Scientist: The target is a thioredoxin family protein from a Bacteroidales bacterium, possibly just one domain of it: MNIKILGAGCSRCNDLAQHTAESVHETGISADIQKIGEITEIMKYQILSTPALVINEKVVSSGKVLSKAEIIEIIRKEISG

The starting binder is an antibody Fv: VH: EVKLEESGGGLVQPGGSMKLSCAASGFKGVRVTMDWVRQSPEKGLEWVAEIDNGENNPAIHYAESVKGRFTVSRDDSKSSVYLQMNSLRAEDTGIYYCSGMSFDYWGQGTLVTVSA VL: QVVLTQSPGIMSASPGEKVTITCSASSSLSDMYWFQQKPGTSPKLWIYSTSNLASGVPARFRGSGSGTSYSLTISRMEAEDAATYYCQQRDSYPLTFGGGTKLEIK

Predicted structure:
């Protein structure tokens, strides 16, 4: 599973990255987590605001700091759906 | 849809051996941590073994009661996890479940009976 | 190894009653996990990371606690809640379960 956090260097972006790492650890999945801060790379996803969470090239959240529980449910949905 | 299916259970004499299999599907190519859990009326749910999601050298852990007798392994090309059980004892009798993604998913279980 | 002691071992509750099941740990933990099991079926993850309901779990369930003391609460018992509930710790190997609490409907 490839996971990208769009937006770097802000406290909200760092919080999302931390919650994402905790969620990956708790679910026991293999995932590659990257923080993407370069504007040209971020623009490829056509999001309106940061931070954003991208899983396997699909934008699953934009403009909010998801909780660990919310990310865990998103991960479960990506695996089951 | 994620599915886990255990197989290989049955009747075995004390001191015997048995290999359980867990066929996993629906994880969409994501490696997940897999656990073996057994259940008996005497002990309830008892964790047995874990193999993590490591690509080439997964971490493996065992319950003390099975250390040295049981071996967990995985074959990602077959989407399967195995439990080799040697030197079986009456107290190993129970329903054996495989569980995946840190206990999110469980198979139906396979019955292992160790009796003279 | 961490020993989990569930209380009570068996209990009955009438529809609409509040139910509380406890799980005590022999050492301090970061989180607690809860499973529901009905006869003839596999356990189901019910509550994860102490207080989060697994998908499909009714909102009448609540998980709480910290340190060595954790609980599962049902605000209003329903017939479908009759089952055995197990707590589990994942802080240290070997992973351990509680002895279970059988909850019956009256």
């Amino acid at each position: 599973m490839n996971i990208k956090i769009l937006g770097a260097g802000c406290s909200r972006c760092n919080d999302l990255a931390q919650h994402t790492a905790e969620s990956v650890h708790e679910t026991g999945i293999s995932a590659d987590i990257q923080k993407i801060g370069e504007i040209t790379e971020i623009m490829k996803y056509q999001i309106l605001s940061t931070p954003a969470l991208v899983i396997n090239e699909k934008v699953v959240s934009s403009g909010k700091v998801l909780s660990k529980a919310e990310i865990i449910e998103i991960i479960r949905k990506e695996i089951s759906g | 849809e994620v599915k886990l299916e255990e197989s290989g259970g049955g009747l075995v004499q004390p001191g015997g051996s048995m290999k359980l299999s867990c066929a996993a599907s629906g994880f969409k190519g994501v490696r997940v941590t897999m656990d073996w859990v057994r259940q008996s009326p005497e002990k309830g749910l008892e964790w047995v073994a874990e193999i993590d999601n490591g690509e080439n050298n997964p971490a493996i852990h065992y319950a003390e009661s099975v250390k040295g007798r049981f071996t967990v392994s995985r074959d990602d090309s077959k989407s399967s996890v195995y439990l080799q059980m040697n030197s079986l004892r009456a107290e190993d009798t129970g329903i054996y479940y495989c569980s995946g993604m840190s206990f999110d998913y469980w198979g139906q279980g396979t019955l292992v009976t160790v009796s003279a | 190894q961490v020993v989990l002691t569930q209380s009570p071992g068996i209990m009955s509750a009438s529809p609409g009653e509040k139910v509380t099941i406890t799980c005590s740990a022999s050492s301090s933990l970061s989180d607690m996990y809860w499973f529901q099991q009905k006869p003839g079926t596999s356990p189901k993850l019910w509550i994860y990371s102490t207080s989060n309901l697994a998908s499909g779990v009714p909102a009448r369930f609540r998980g709480s606690g910290s340190g060595t003391s954790y609980s599962l609460t049902i605000s209003r018992m329903e017939a479908e809640d009759a089952a055995t509930y197990y707590c589990q710790q994942r802080d240290s190997y070997p992973l351990t379960f509680g002895g279970g609490t059988k909850l019956e409907i009256k």

Where do they meet?

Colleague: Numbering sequentially along each chain, heavy CDR-H1 runs along the target's G28–S30 loop and reaches I79. Heavy CDR-H3 lies by target T27 and R76, while the light chain faces target E26 and the helix carrying K68, I72 and E73. All structures and outcomes here are computational predictions assessed at the interface, not measurements.

Scientist: Heavy V30 rests against target M1, I29 and I79. What happens to binding with V30T?

Colleague: It probably deteriorates. Threonine keeps target I29 and I79 but loses M1, and heavy R31 drops a hydrogen bond to target S30. A hydroxyl likely suits this greasy patch less than a methyl.

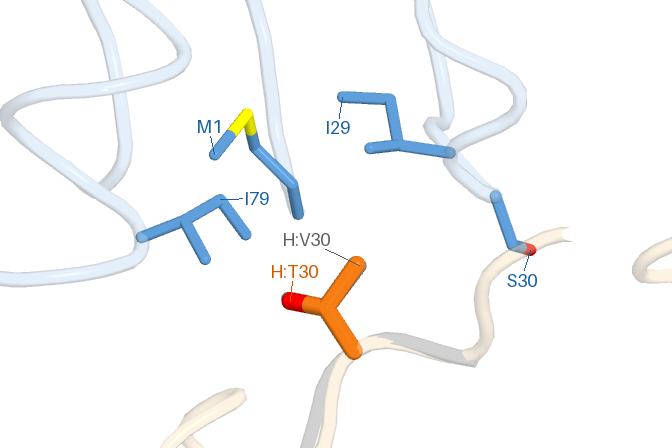
Heavy V30T near target M1, I29, S30 and I79, with the old side chain gray, the new one orange and target residues blue. The close-ups each come from a single predicted structure, whose polar contacts are dashed; the text counts only contacts that most of the models share.

Scientist: Heavy R31 lies against target S30 and hydrogen-bonds to it through its backbone. Does R31V do anything to binding?

Colleague: Yes, it is predicted to weaken it greatly, and no reliable pose emerges. Valine has the same backbone groups, so the cause is unclear; its branching might disturb the loop.

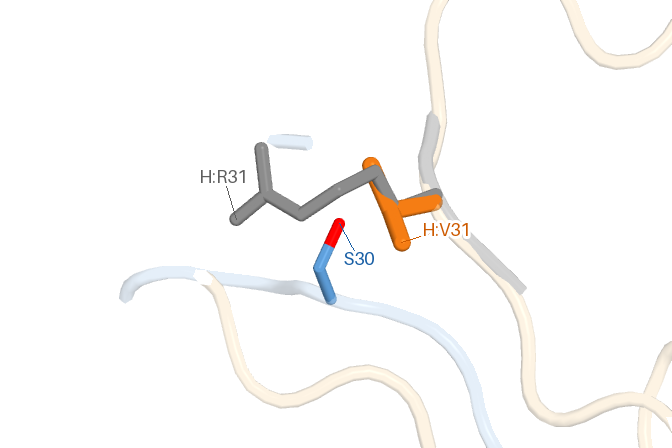
Heavy R31V beside target S30.

Scientist: Heavy Y105 grazes target R76, I79 and S80, light D31 brushes target K68, and heavy V30 has its hydrophobic patch. Is heavy V30S/Y105F with light D31S deleterious?

Colleague: Yes, severely, in the prediction, which cannot place the antibody confidently. Serine at heavy 30 may repeat threonine's polarity problem, but the substitutions can't be separated.

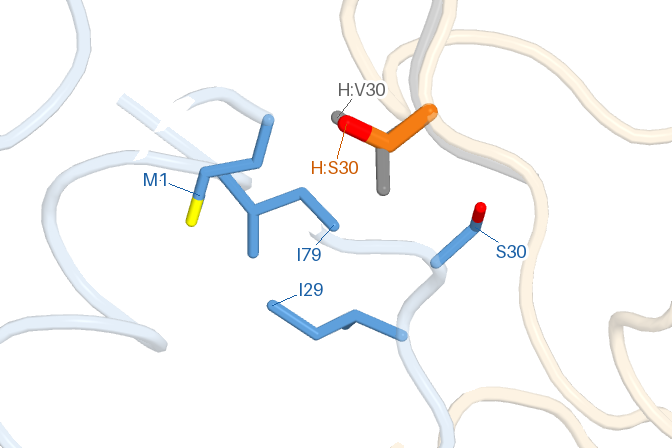
Heavy V30S near target M1, I29, S30 and I79.

Scientist: Heavy S102, in CDR-H3, touches target T27 and hydrogen-bonds to the backbone of E26. Does the S102R variant lose affinity?

Colleague: No, it gains predicted affinity and becomes the best design so far. Arginine gives up the hydrogen bond but stretches across target E26, T27 and G28. The broader coverage probably outweighs the loss.

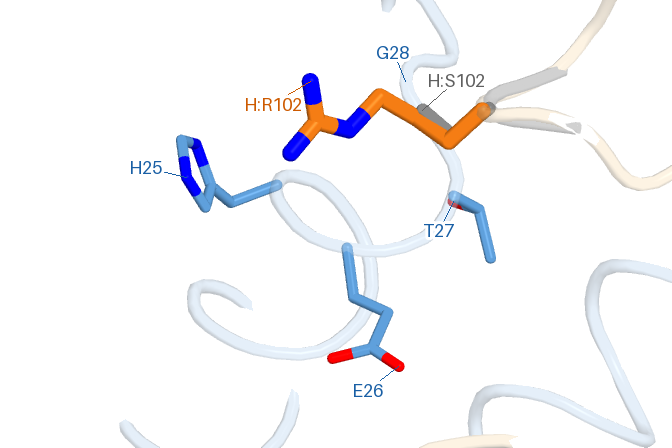
Heavy S102R with target H25, E26, T27 and G28.

Scientist: Light A54, in CDR-L2, has no consistent target contact. Is the A54M variant stronger or weaker than the best design so far?

Colleague: Stronger, as modelled, so it is carried forward with heavy S102R. Methionine reaches target R76, plausibly resting on the hydrocarbon stretch of that side chain, which alanine is too short to do.

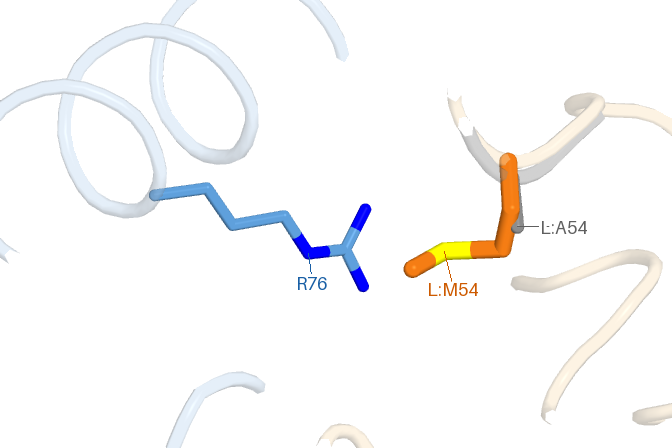
Light A54M beside target R76.

Scientist: Heavy R31 pairs with target S30, heavy T33 hydrogen-bonds to target G28, and heavy M101 contacts target T27, I29, R76 and I79. What happens with heavy R31T/T33S/M101L?

Colleague: Binding probably deteriorates sharply, and no dependable pose is found. Replacing heavy R31 alone has a similar effect, so this says little about the other two.

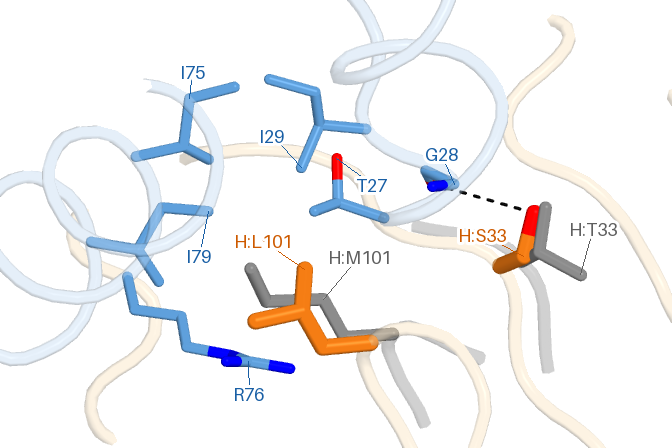
Heavy M101L and T33S near target T27, G28, I29, I75, R76 and I79.

Scientist: Heavy V30 now touches target I29 and I79, heavy V32 touches target I29, and light S49 hydrogen-bonds to target E26. Does heavy V30I/V32I with light S49L change anything?

Colleague: Yes, it strengthens predicted binding, and all three join the best design so far. Heavy I30 adds target M1, heavy I32 only skims target G28 and I29, and light L49 leans on target K68. Elsewhere, light R90 forms a salt bridge with target E26 and light Y48 gains target A69, while heavy M101 leaves target R76. Fuller hydrophobic contact and the new charge pair may both help, but no substitution can take sole credit.

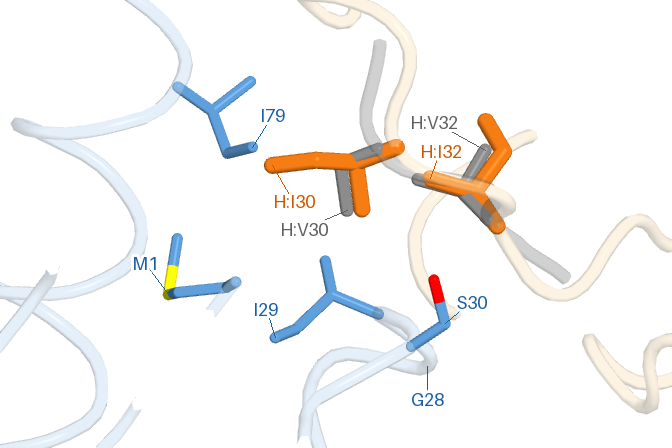
Heavy V30I and V32I near target M1, G28, I29, S30 and I79.

Scientist: Heavy Y105 just grazes target I79 and S80. Is Y105F on its own deleterious?

Colleague: No, it is predicted to be about neutral, and tyrosine stays. Phenylalanine still brushes target S80, and the hydroxyl seems to add little.

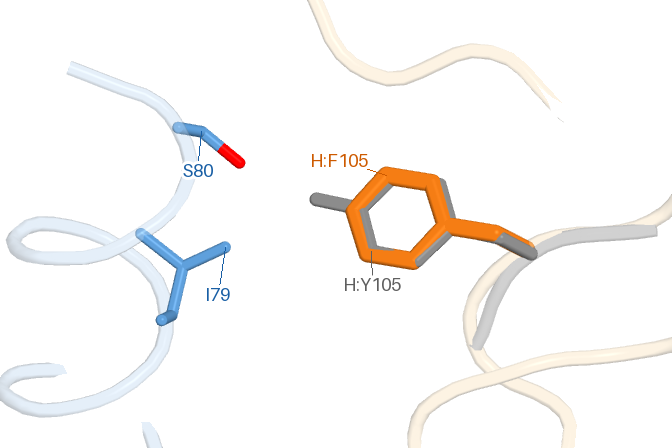
Heavy Y105F beside target I79 and S80.

Scientist: Heavy N53, in CDR-H2, hydrogen-bonds to the backbone of target G28 and I29 and touches S30. Light L49 meets target K68, and heavy Y105 is peripheral. Does heavy N53H/Y105F with light L49F lose affinity?

Colleague: Yes, predicted affinity is lost. Histidine keeps the bond to target I29 but not G28, light F49 spreads over target E26, K68, A69 and I72, and heavy F105 has no lasting contact. Heavy R102 also leaves target G28. Since heavy Y105F is neutral alone, suspicion falls on the other two.

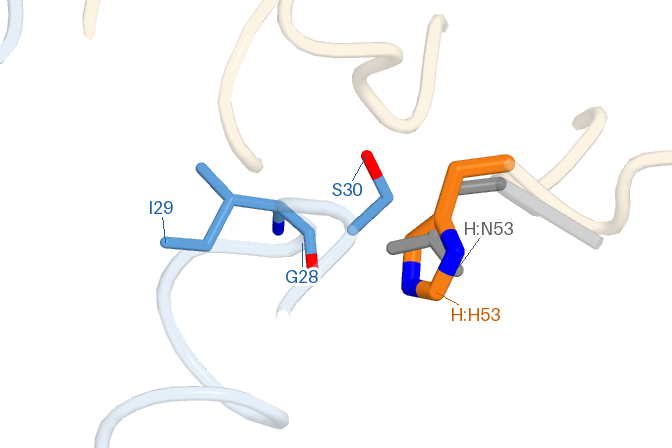
Heavy N53H with target G28, I29 and S30.

Scientist: Heavy G26 skims target I79, heavy F27 rests on it, and heavy D104 forms a salt bridge with target R76. Is heavy G26M/F27Y/D104Y stronger or weaker?

Colleague: Much weaker, by prediction. Heavy M26 finds no partner, heavy Y27 moves to target G81, and heavy Y104 lies against target I72 and R76, while light Y48 loses R76. Trading a charge pair for bulk is a plausible cause, though not an isolated one.

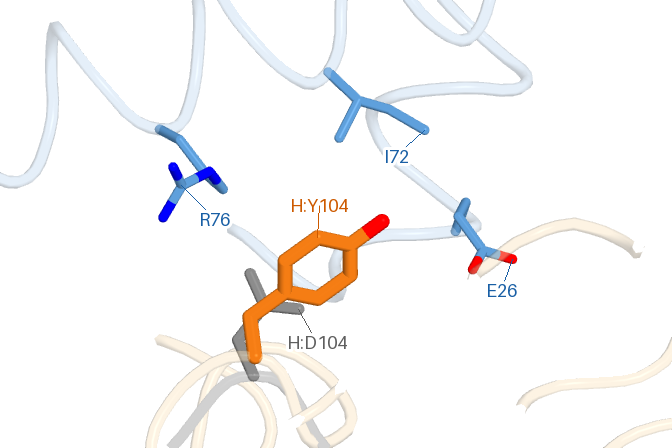
Heavy D104Y near target E26, I72 and R76.

Scientist: Light R90, in CDR-L3, has the salt bridge to target E26. What happens with R90G?

Colleague: Binding probably deteriorates. Glycine offers the glutamate nothing, and heavy R102 slips off target G28. That suggests the charge pair is useful, although glycine may also loosen the loop.

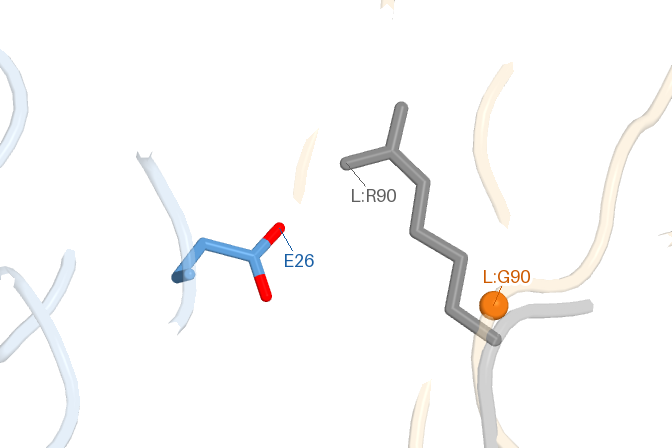
Light R90G beside target E26.

Scientist: Does heavy Y105D, at that position grazing target I79 and S80, do anything to binding?

Colleague: Yes, it is expected to weaken it greatly. Aspartate makes no stable contact and the pose shifts: heavy M101 loses target T27, and light Y48 loses target A69 and I72. Tyrosine's sparse contacts don't explain this. As phenylalanine is tolerated, the ring may support CDR-H3, or a negative charge may be unwelcome there.

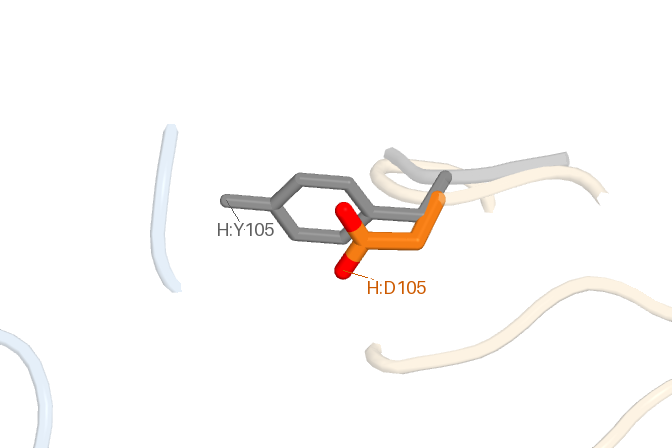
Heavy Y105D, with the earlier binder overlaid on the variant's pose and no target residue near enough to draw.

Scientist: Heavy G26 and Y105 both skim target I79, and heavy D104 pairs with target R76. Is heavy G26R/D104L/Y105E deleterious?

Colleague: Yes, strongly so in the model. Heavy R26 only brushes target I79, heavy L104 touches target T27, and heavy E105 takes over the salt bridge to target R76. But the pose moves, pulling light Y48 off target E73 and R76, and heavy I30 off target I29. In this combination, a relocated salt bridge apparently cannot replace the original arrangement.

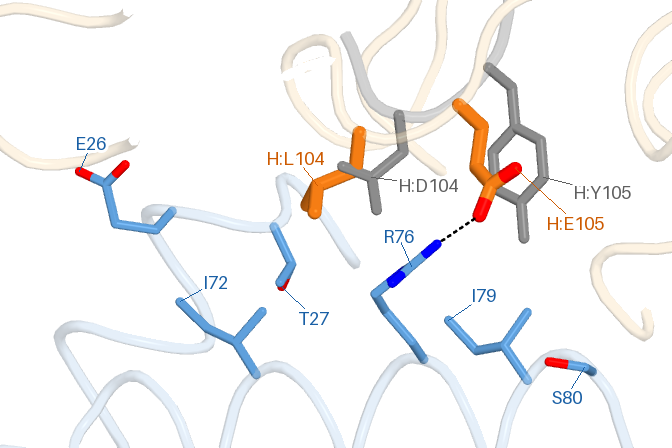
Heavy D104L and Y105E near target E26, T27, I72, R76, I79 and S80.

Scientist: Heavy N53 bonds to the target's loop backbone, and light Y33 to target E26. Light Y48, a framework residue, covers target A69, I72 and R76 and hydrogen-bonds to E73. Does heavy N53V with light Y33D/Y48V lose affinity?

Colleague: Yes, a great deal of predicted affinity. Valine's side chain cannot hydrogen-bond, and heavy V53 merely grazes target G28 and S30. Both light positions lose steady contact, and the aspartate may repel target E26. Their individual shares are unknown.

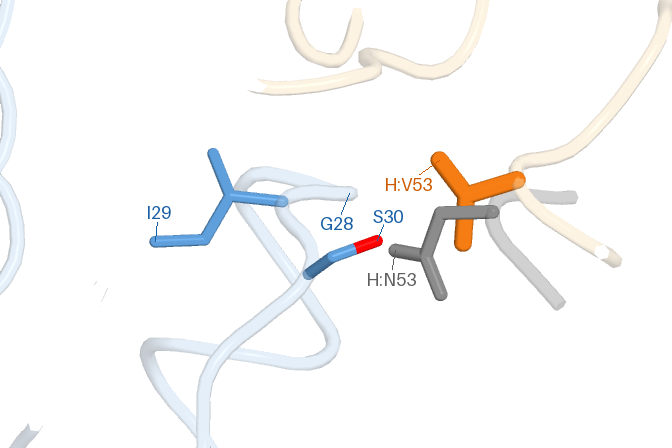
Heavy N53V with target G28, I29 and S30.

Scientist: Light L49 leans on target K68. Is L49F alone stronger or weaker?

Colleague: Weaker, as computed. The ring again touches target E26, K68, A69 and I72, but light Y48 loses I72. It probably crowds its neighbor, so wider contact need not mean better fit. This could also account for the earlier loss alongside heavy N53H.

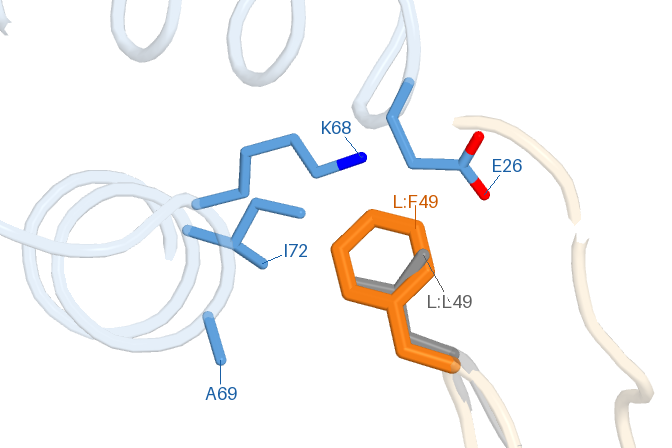
Light L49F among target E26, K68, A69 and I72.

Scientist: Light Y33, in CDR-L1, lies against target E26 and hydrogen-bonds to it. What happens with Y33F?

Colleague: Binding probably stays level, and tyrosine is retained. The ring still meets target E26, and heavy K28 gains a hydrogen bond to the backbone of target G81. The hydroxyl looks dispensable, perhaps because light R90 already partners the glutamate.

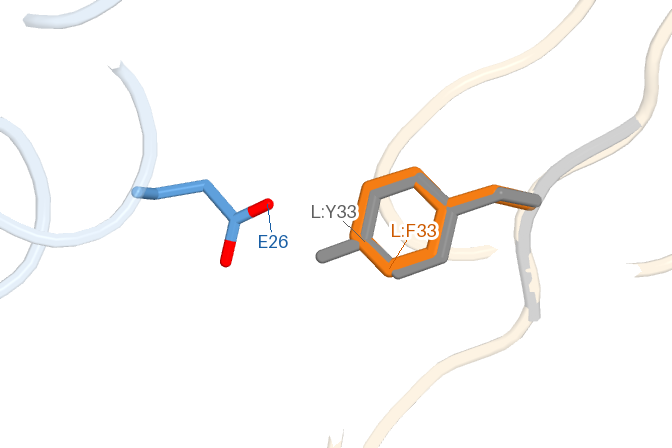
Light Y33F beside target E26.

Scientist: Heavy D104 pairs with target R76. Does D104S alone do anything to binding?

Colleague: Yes, it is predicted to weaken it greatly. Serine holds no contact and the pose shifts, with heavy R31 no longer resting on target S30, nor light Y48 on target A69. The salt bridge probably anchors the orientation, which fits the variants carrying tyrosine or leucine here.

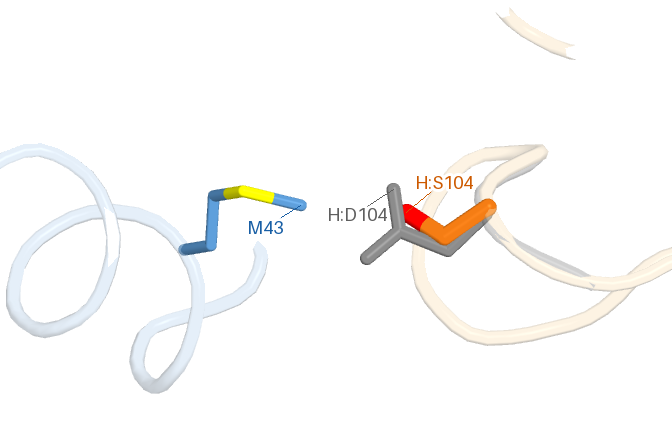
Heavy D104S with target M43, the earlier binder overlaid on the variant's pose.

Scientist: Heavy M101 contacts target T27, I29 and I79, light N52 brushes target A69, and light R90 pairs with target E26. Is heavy M101I with light N52H/R90G deleterious?

Colleague: Yes, the predicted loss is large. Isoleucine misses target I29, histidine settles against target A69, and glycine drops the salt bridge. Heavy R102 pairs with target E26 instead but abandons T27 and G28. Light R90G alone costs less, so the other substitutions probably add to the damage.

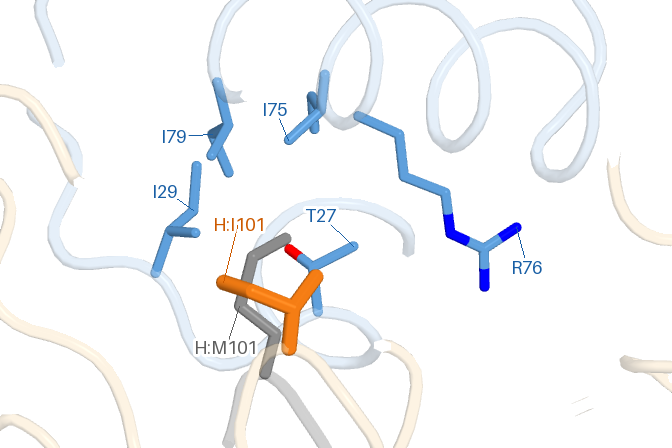
Heavy M101I near target T27, I29, I75, R76 and I79.

Scientist: Which design comes out best overall?

Colleague: The one with heavy V30I/V32I/S102R and light S49L/A54M. It is predicted to bind far better than the starting antibody, with a confidently modelled interface: VH: EVKLEESGGGLVQPGGSMKLSCAASGFKGIRITMDWVRQSPEKGLEWVAEIDNGENNPAIHYAESVKGRFTVSRDDSKSSVYLQMNSLRAEDTGIYYCSGMRFDYWGQGTLVTVSA VL: QVVLTQSPGIMSASPGEKVTITCSASSSLSDMYWFQQKPGTSPKLWIYLTSNLMSGVPARFRGSGSGTSYSLTISRMEAEDAATYYCQQRDSYPLTFGGGTKLEIK

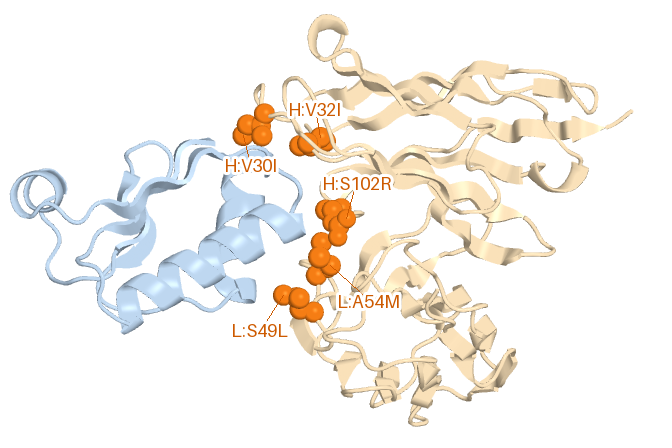
The final complex, with the target pale blue, the binder pale orange and side chains that differ from the start as orange spheres.

Scientist: So what does this target want from a binder?

Colleague: The predictions favor complementary charges: aspartate at heavy 104 for target R76, and arginine at light 90 for target E26. Along the target's E26–S30 stretch, they favor arginine at heavy 31 and 102. Heavy T33 and N53 hydrogen-bond to the target backbone there, though neither is varied alone.

They also favor hydrophobic coverage, with a branched nonpolar residue at heavy 30 for target M1, I29 and I79, and methionine at light 54 for target R76. Heavy M101 and light Y48 supply broad contact too, on less direct evidence. Tyrosine or phenylalanine serves at light 33 and heavy 105.

They disfavor polar residues at heavy 30, a bulky ring at light 49, an acid at heavy 105, and giving up heavy R31 or either salt bridge.